Fitting a two-helix minibinder to a manganese transport regulator

A protein surface that mixes oily and charged side chains poses an awkward problem. A binder has to cover the hydrocarbon without stranding the neighboring charges away from water. The site here, on a manganese transport regulator from Chloroflexota, is such a surface, with leucines and aromatic rings among glutamates and lysines.

Target sequence, possibly one domain of the protein: MSFMNMVDKDKLSRATEDYLKSIYELERENSPVSTNALALKMGFAPSSITGMLKKISTNSPTLINYEARKGVVLTNVGQKVALEIIRHHRLIELYLTKALGYSSDKVHEEADRLEHVISEEFEDKIALILGDPKIDPHGEPIPSKDDTIIDKDQ

Starting binder, 70 residues: SDKEEEIRSLREGLKFLKYMEKKQERRLKELRKNKKDDDSKNAIRKAKEFLKLLRRSEKAVKKKLKKAKQ

Backbone model:
């Protein structure tokens, strides 16, 4: 069973998924992620960022640890969700490019729309058809499915 | 051969896409039976976009199959 069985992805809003993705990306640079950095990256007012982080922090299971003066970090569960969303997005970009002939300047916007509408069954199949690709059309790494699964070494 | 394996892979891909298309068409019909609240309208929009992608994918695979059989 996949790690996503512990989190009902259908219950996560698109906004929540976008926040988790952005926090993951920023954590690679500096952790905890400041609300100012998140506001700049996402293009939202700081008050909107704070409101949304408080809302996300009430999720069960817990996806983030947020402290108003310290910033935000992903929990282990939150990190796995973010990696799955990133994998979803980058697989769709590659599929649109290689299978459907989308130009590189249009593929990101379409992938942003489609990442929230395709099923996991479809994602698994396109990954198989594409040969379990490691790199998206922009040269970015595609998280492996194992990256989204609970590691036994914990 | 590589060409025979390509044709087999494309045929299996097309079969899968048609399966997903039928599944999504049935889902869309069920969604349209619901009352028009915001969740139903959003679900219908999502289902239509996914169905459009599936149909584009089928067209692309069919074109590749034609070329591979030449």
């Amino acid at each position: 069973m996949s790690f996503m069985n512990m989190v009902d992805k259908d219950k996560l809003s698109r906004a929540t998924e976008d926040y988790l993705k952005s926090i993951y990306e920023l954590e690679r640079e500096n952790s905890p992620v400041s609300t100012n950095a998140l506001a700049l990256k996402m293009g939202f007012a700081p008050s909107s960022i704070t409101g949304m982080l408080k809302k996300i922090s009430t999720n069960s299971p817990t996806l983030i640890n947020y402290e108003a003066r310290k910033g935000v970090v992903l929990t282990n569960v939150g990190q796995k969700v973010a990696l799955e969303i990133i994998r979803h997005h980058r697989l769709i970009e590659l599929y649109l490019t290689k299978a459907l002939g989308y130009s590189s300047d249009k593929v990101h916007e379409e992938a942003d729309r489609l990442e929230h509408v395709i099923s996991e069954e479809f994602e698994d199949k396109i990954a198989l058809i594409l040969g379990d690709p490691k790199i998206d059309p922009h040269g970015e790494p595609i998280p492996s499915k194992d990256d989204t699964i609970i590691d036994k070494d914990q | 051969s590589d060409k025979e394996e390509e044709i087999r892979s494309l045929r299996e891909g097309l079969k899968f896409l048609k399966y997903m298309e039928k599944k999504q068409e049935r889902r869309l019909k069920e969604l349209r039976k619901n009352k028009k609240d915001d969740d139903s309208k959003n679900a219908i929009r999502k289902a239509k976009e996914f169905l459009k992608l599936l149909r584009r994918s089928e067209k692309a695979v069919k074109k590749k199959l034609k070329k591979a059989k030449q």

At the start, the binder's F16, M20, F50, L53 and L54 gather around the target's F122, while its Y19 and K23 make polar contacts with the target's E121. Each round makes one substitution in the parent, meaning the best design so far. All structures and outcomes here are computed predictions, with no laboratory measurement behind them.

1. A to V at position 60, in the binder's second helix, scores above the parent. Alanine only grazes the target's A99 and L100, whereas valine rests against L100. The two extra methyl groups probably help by closing a small hydrophobic gap. V60 is carried forward.

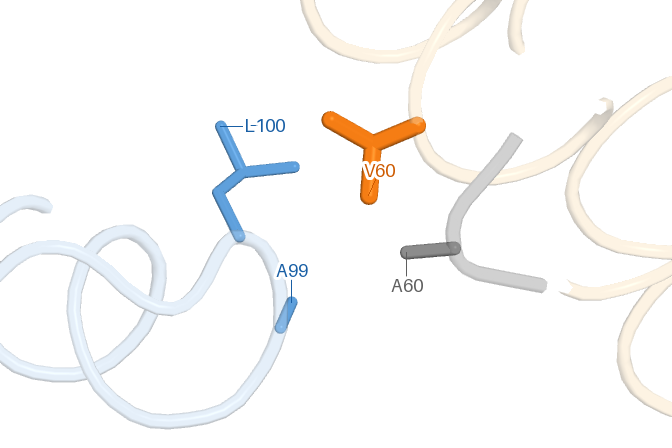
A to V at position 60 beside the target's A99 and L100, with the old side chain gray, the new one orange and target residues blue. Throughout, dashed lines are the polar contacts of just the one model drawn; only those that persist from model to model count as bonds in the text.

2. M to H at position 20, in the first helix, scores far below the parent. Methionine lies against the target's E121, and with histidine the binder has no reliable predicted placement. A flexible, nonpolar chain may follow this surface in a way that a rigid, polar ring cannot. M20 stays.

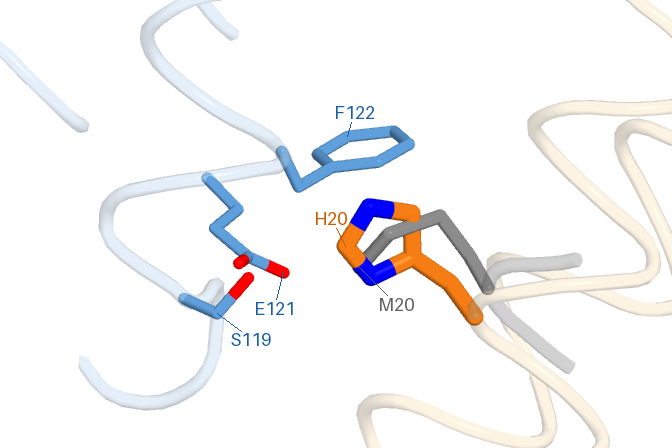
M to H at position 20, with the target's S119, E121 and F122.

3. With F to A at position 16, also in the first helix, the design falls far below the parent. The phenylalanine ring covers the target's F122 and K125, and without it no convincing complex emerges. A lone methyl group presumably leaves too much of that surface uncovered, so F16 is kept.

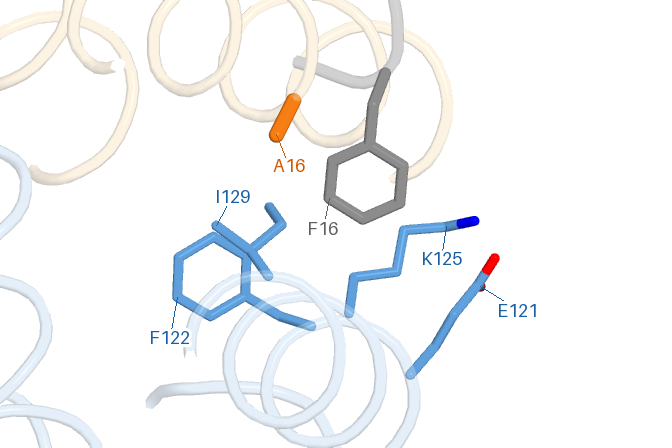
F to A at position 16, with the target's E121, F122, K125 and I129.

4. L to Y at position 53, in the second helix, scores below the parent. Tyrosine keeps leucine's contacts with the target's L114 and F122 and reaches L96 too. Elsewhere, the binder's K23 gains packing against E121 and its N42 bonds to the backbone of K11. But the second helix gives up the hydrogen bonds from S57 to the target's Y95 and from K64 to the A99 backbone, along with V60's contact with L100. The bulky ring may be nudging that stretch of helix away, and the substitution is dropped.

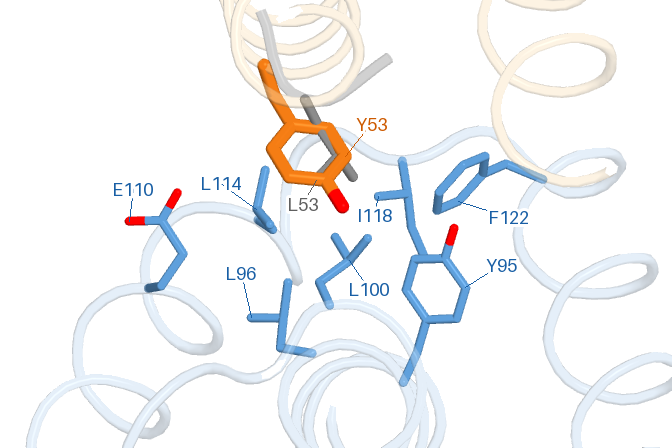
L to Y at position 53, among target residues including L96, L114 and F122.

5. Y to F at position 19, in the first helix, also lands below the parent. Tyrosine hydrogen-bonds to the target's E121 and leans against it, while phenylalanine hardly reaches it. The two differ by just a hydroxyl, which suggests that this bond holds the ring in place beside the carboxylate. Y19 remains.

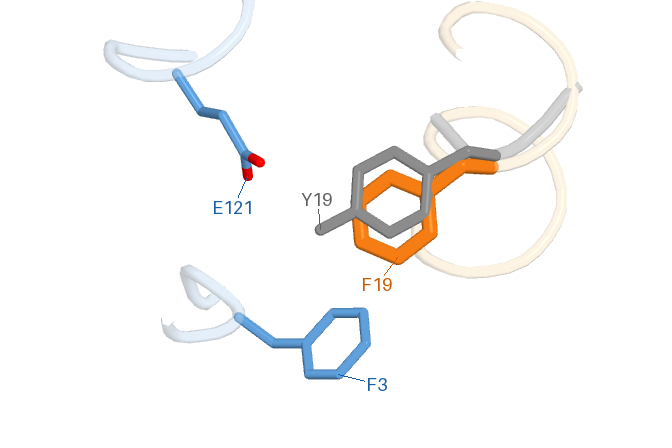
Y to F at position 19, with the target's F3 and E121.

6. L to R at position 53 scores above the parent. Arginine retains the contact with the target's L114, leaves F122 and forms a salt bridge with E110, though it also nears the positive R113. The whole binder shifts: its S9 now bonds to the target's A99 backbone, L10 meets L100 and F16 meets Y95. Lost are Y19's packing on E121, S57's bond to Y95 and V60's contact with L100. With so much moving, the gain could owe as much to the new seating as to the salt bridge. R53 joins V60 in the parent.

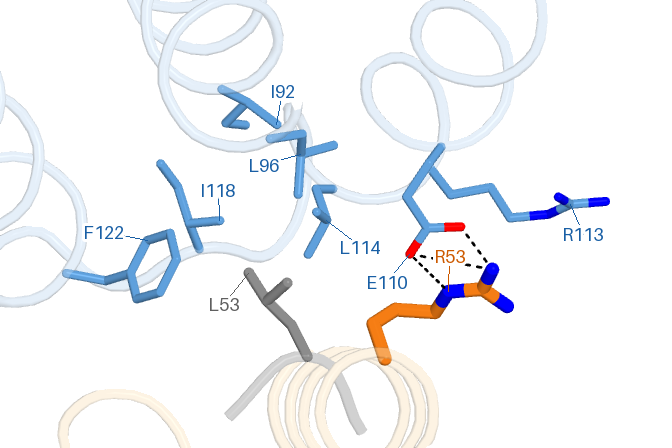
L to R at position 53, among target residues including E110, R113, L114 and F122.

7. L to F at position 17, in the first helix, scores far below the parent. Leucine sits against the target's L100, but the phenylalanine variant finds no dependable docking position. Both residues are hydrophobic, so size or shape is the likelier difficulty. L17 is retained.

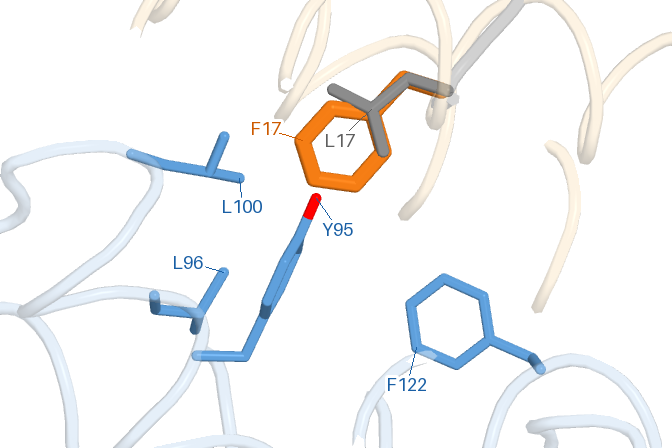
L to F at position 17, overlaid on the parent's pose with the target's Y95, L96, L100 and F122.

8. K to M at position 46, in the second helix, puts the design far below the parent. This lysine hydrogen-bonds to the backbone of the target's K9 and L12, forms a salt bridge with E17, and lies against D10 and V117. With methionine, the prediction cannot settle on a complex. Methionine offers a similar chain without the ammonium group, which points to the charged tip as the essential part. K46 stays.

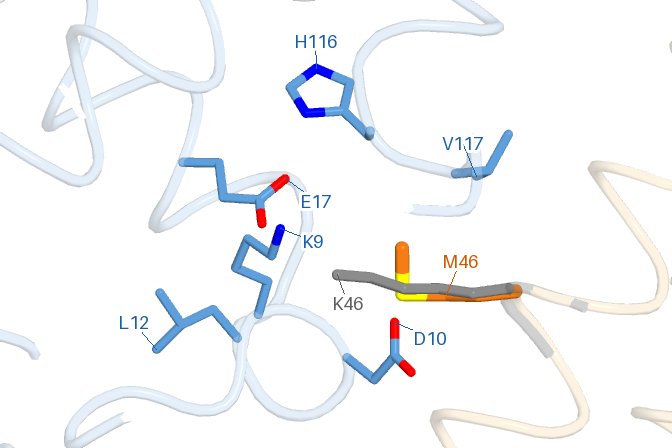
K to M at position 46, overlaid on the parent's pose with target residues including K9, L12, E17 and V117.

9. D to E at position 39, in the second helix, scores about level with the parent. Aspartate both touches the target's K11 and forms a salt bridge with it, while the longer glutamate only touches it. That ion pair seems to add little, perhaps because water competes for both charges. The parent keeps D39.

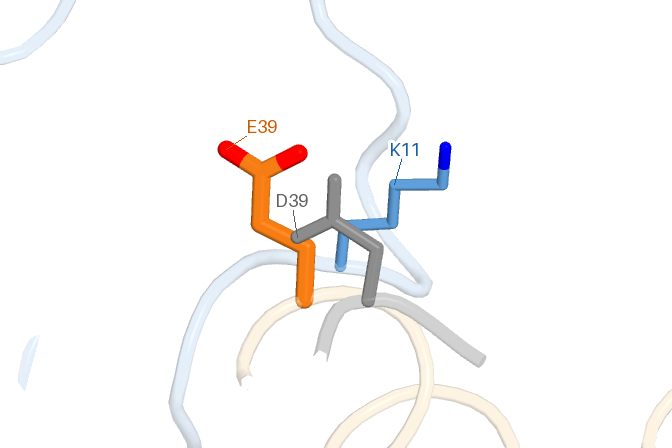
D to E at position 39, with the target's K11.

10. K to E at position 46 scores far below the parent, and again no trustworthy placement is predicted. A carboxylate cannot donate lysine's hydrogen bonds to the target's K9 and L12 backbone, and it would face the like charge of E17. Together with the methionine result, this argues for a positive hydrogen-bond donor here. K46 stays again.

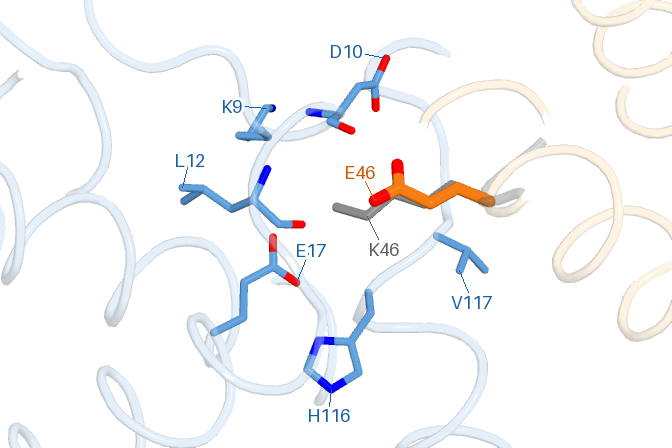
K to E at position 46, overlaid on the parent's pose with target residues including K9, D10, L12 and E17.

11. R to I at position 53 roughly ties with the parent. Isoleucine lies against the target's R113 and L114, giving up both the E110 salt bridge and the close approach of two positive charges. The binder's R56 now nears R113 instead and its N42 touches D10, while its L17 and K23 lose their packing on L100 and E121. The salt bridge therefore looks dispensable. Leucine, tyrosine, arginine and isoleucine all touch L114, but the two that fare best both stay off F122, so seating may matter more than charge. R53 is kept.

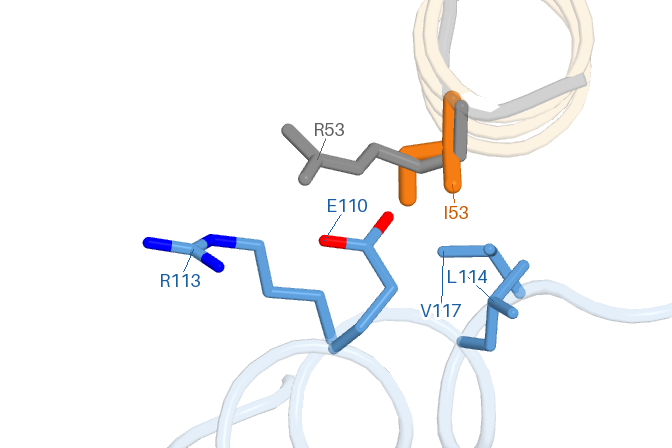
R to I at position 53, with the target's E110, R113, L114 and V117.

12. F to M at position 50, in the second helix, drops far below the parent. The ring touches the target's L114, V117, I118, S119 and F122, and the methionine variant has no well-defined place on the target. A slim, flexible chain probably cannot fill the space that a broad, flat ring does. F50 remains.

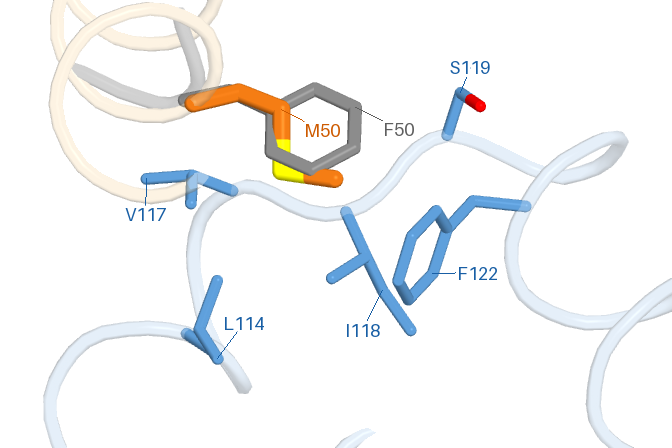
F to M at position 50, with the target's L114, V117, I118, S119 and F122.

13. K to L at position 64, near the end of the second helix, scores far below the parent. Lysine lies along the target's G101 and hydrogen-bonds to its backbone, whereas with leucine the predicted docking becomes unreliable. The exposed backbone of this loop appears to need a donor, which leucine's side chain lacks. K64 is retained.

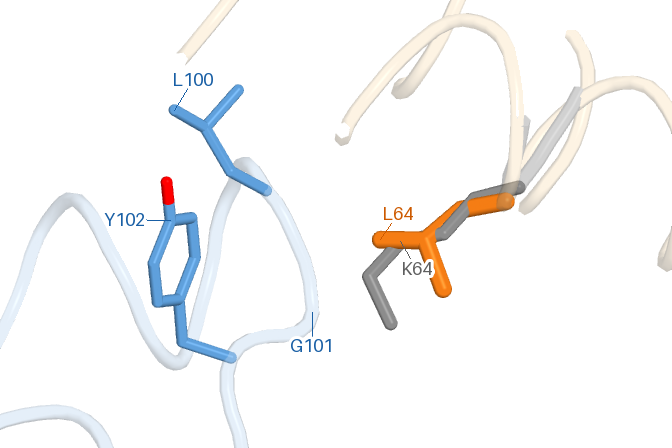
K to L at position 64, overlaid on the parent's pose with the target's L100, G101 and Y102.

14. R to D at position 45, in the second helix, comes out above the parent. Neither residue makes a lasting contact with the target, and the binder's L17 and K23 lose their packing on L100 and E121, so the contacts do not explain the gain. One possibility is that aspartate eases repulsion within a helix crowded with positive charges. D45 is carried forward with R53 and V60.

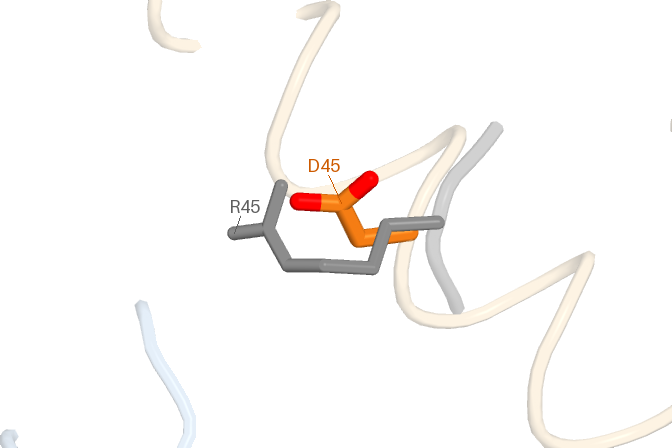
R to D at position 45, with no target residue near enough to be drawn.

15. K to R at position 64 scores much the same as the parent. Arginine keeps the hydrogen bond to the target's G101 backbone, packs against that residue and adds a bond to the L100 backbone. Set beside the leucine result, this suggests that a long, positive donor is what counts and that the extra bond adds little. The parent keeps K64.

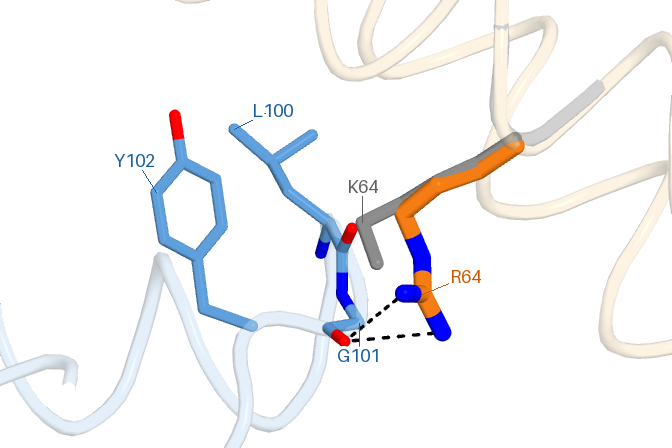
K to R at position 64, with the target's L100, G101 and Y102.

16. L to F at position 17, now in the parent carrying D45, scores far below that parent. Here leucine only brushes the target's L100 and F122, while phenylalanine presses against Y95 and L100. The closer contact does not explain the loss, but the same substitution has now fared poorly in two backgrounds. The ring may disturb how the binder's helices sit together or against the target. L17 stays.

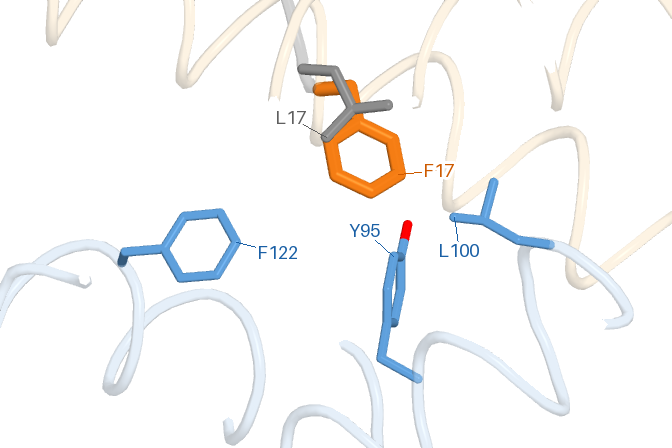
L to F at position 17, with the target's Y95, L100 and F122.

The best design is the one from round 14, which combines A to V at position 60, L to R at position 53 and R to D at position 45. It scores far above the starting binder, and its interface is predicted with confidence.

Final sequence: SDKEEEIRSLREGLKFLKYMEKKQERRLKELRKNKKDDDSKNAIDKAKEFLKRLRRSEKVVKKKLKKAKQ

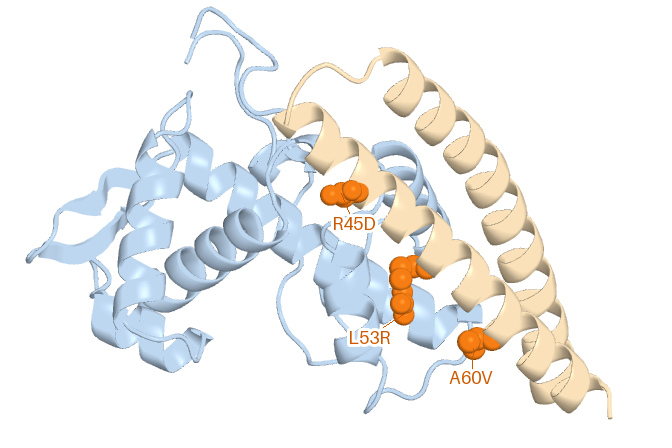
The final complex, with the target pale blue, the binder pale orange and the side chains that differ from the start as orange spheres.

What does this target want from a binder? The predictions favor a hydrophobic center around the target's F122, with aromatic rings at binder positions 16 and 50 and a flexible methionine at 20. At position 60 they prefer valine to alanine, and in the final model it rests on the target's Y102. Position 53, over the target's L114, does about equally well with arginine or isoleucine.

Around that center, the predictions favor well-placed hydrogen-bond donors: tyrosine at 19 for the target's E121, lysine at 46 for E17 and the backbone of K9 and L12, and lysine or arginine at 64 for the G101 backbone. Either acid serves at 39, and aspartate is preferred to arginine at 45 for reasons that remain unclear. The changes to avoid are removing those donors, shrinking the rings at 16 and 50, putting histidine at 20, and adding phenylalanine at 17 or tyrosine at 53, even where the larger side chain touches more of the target.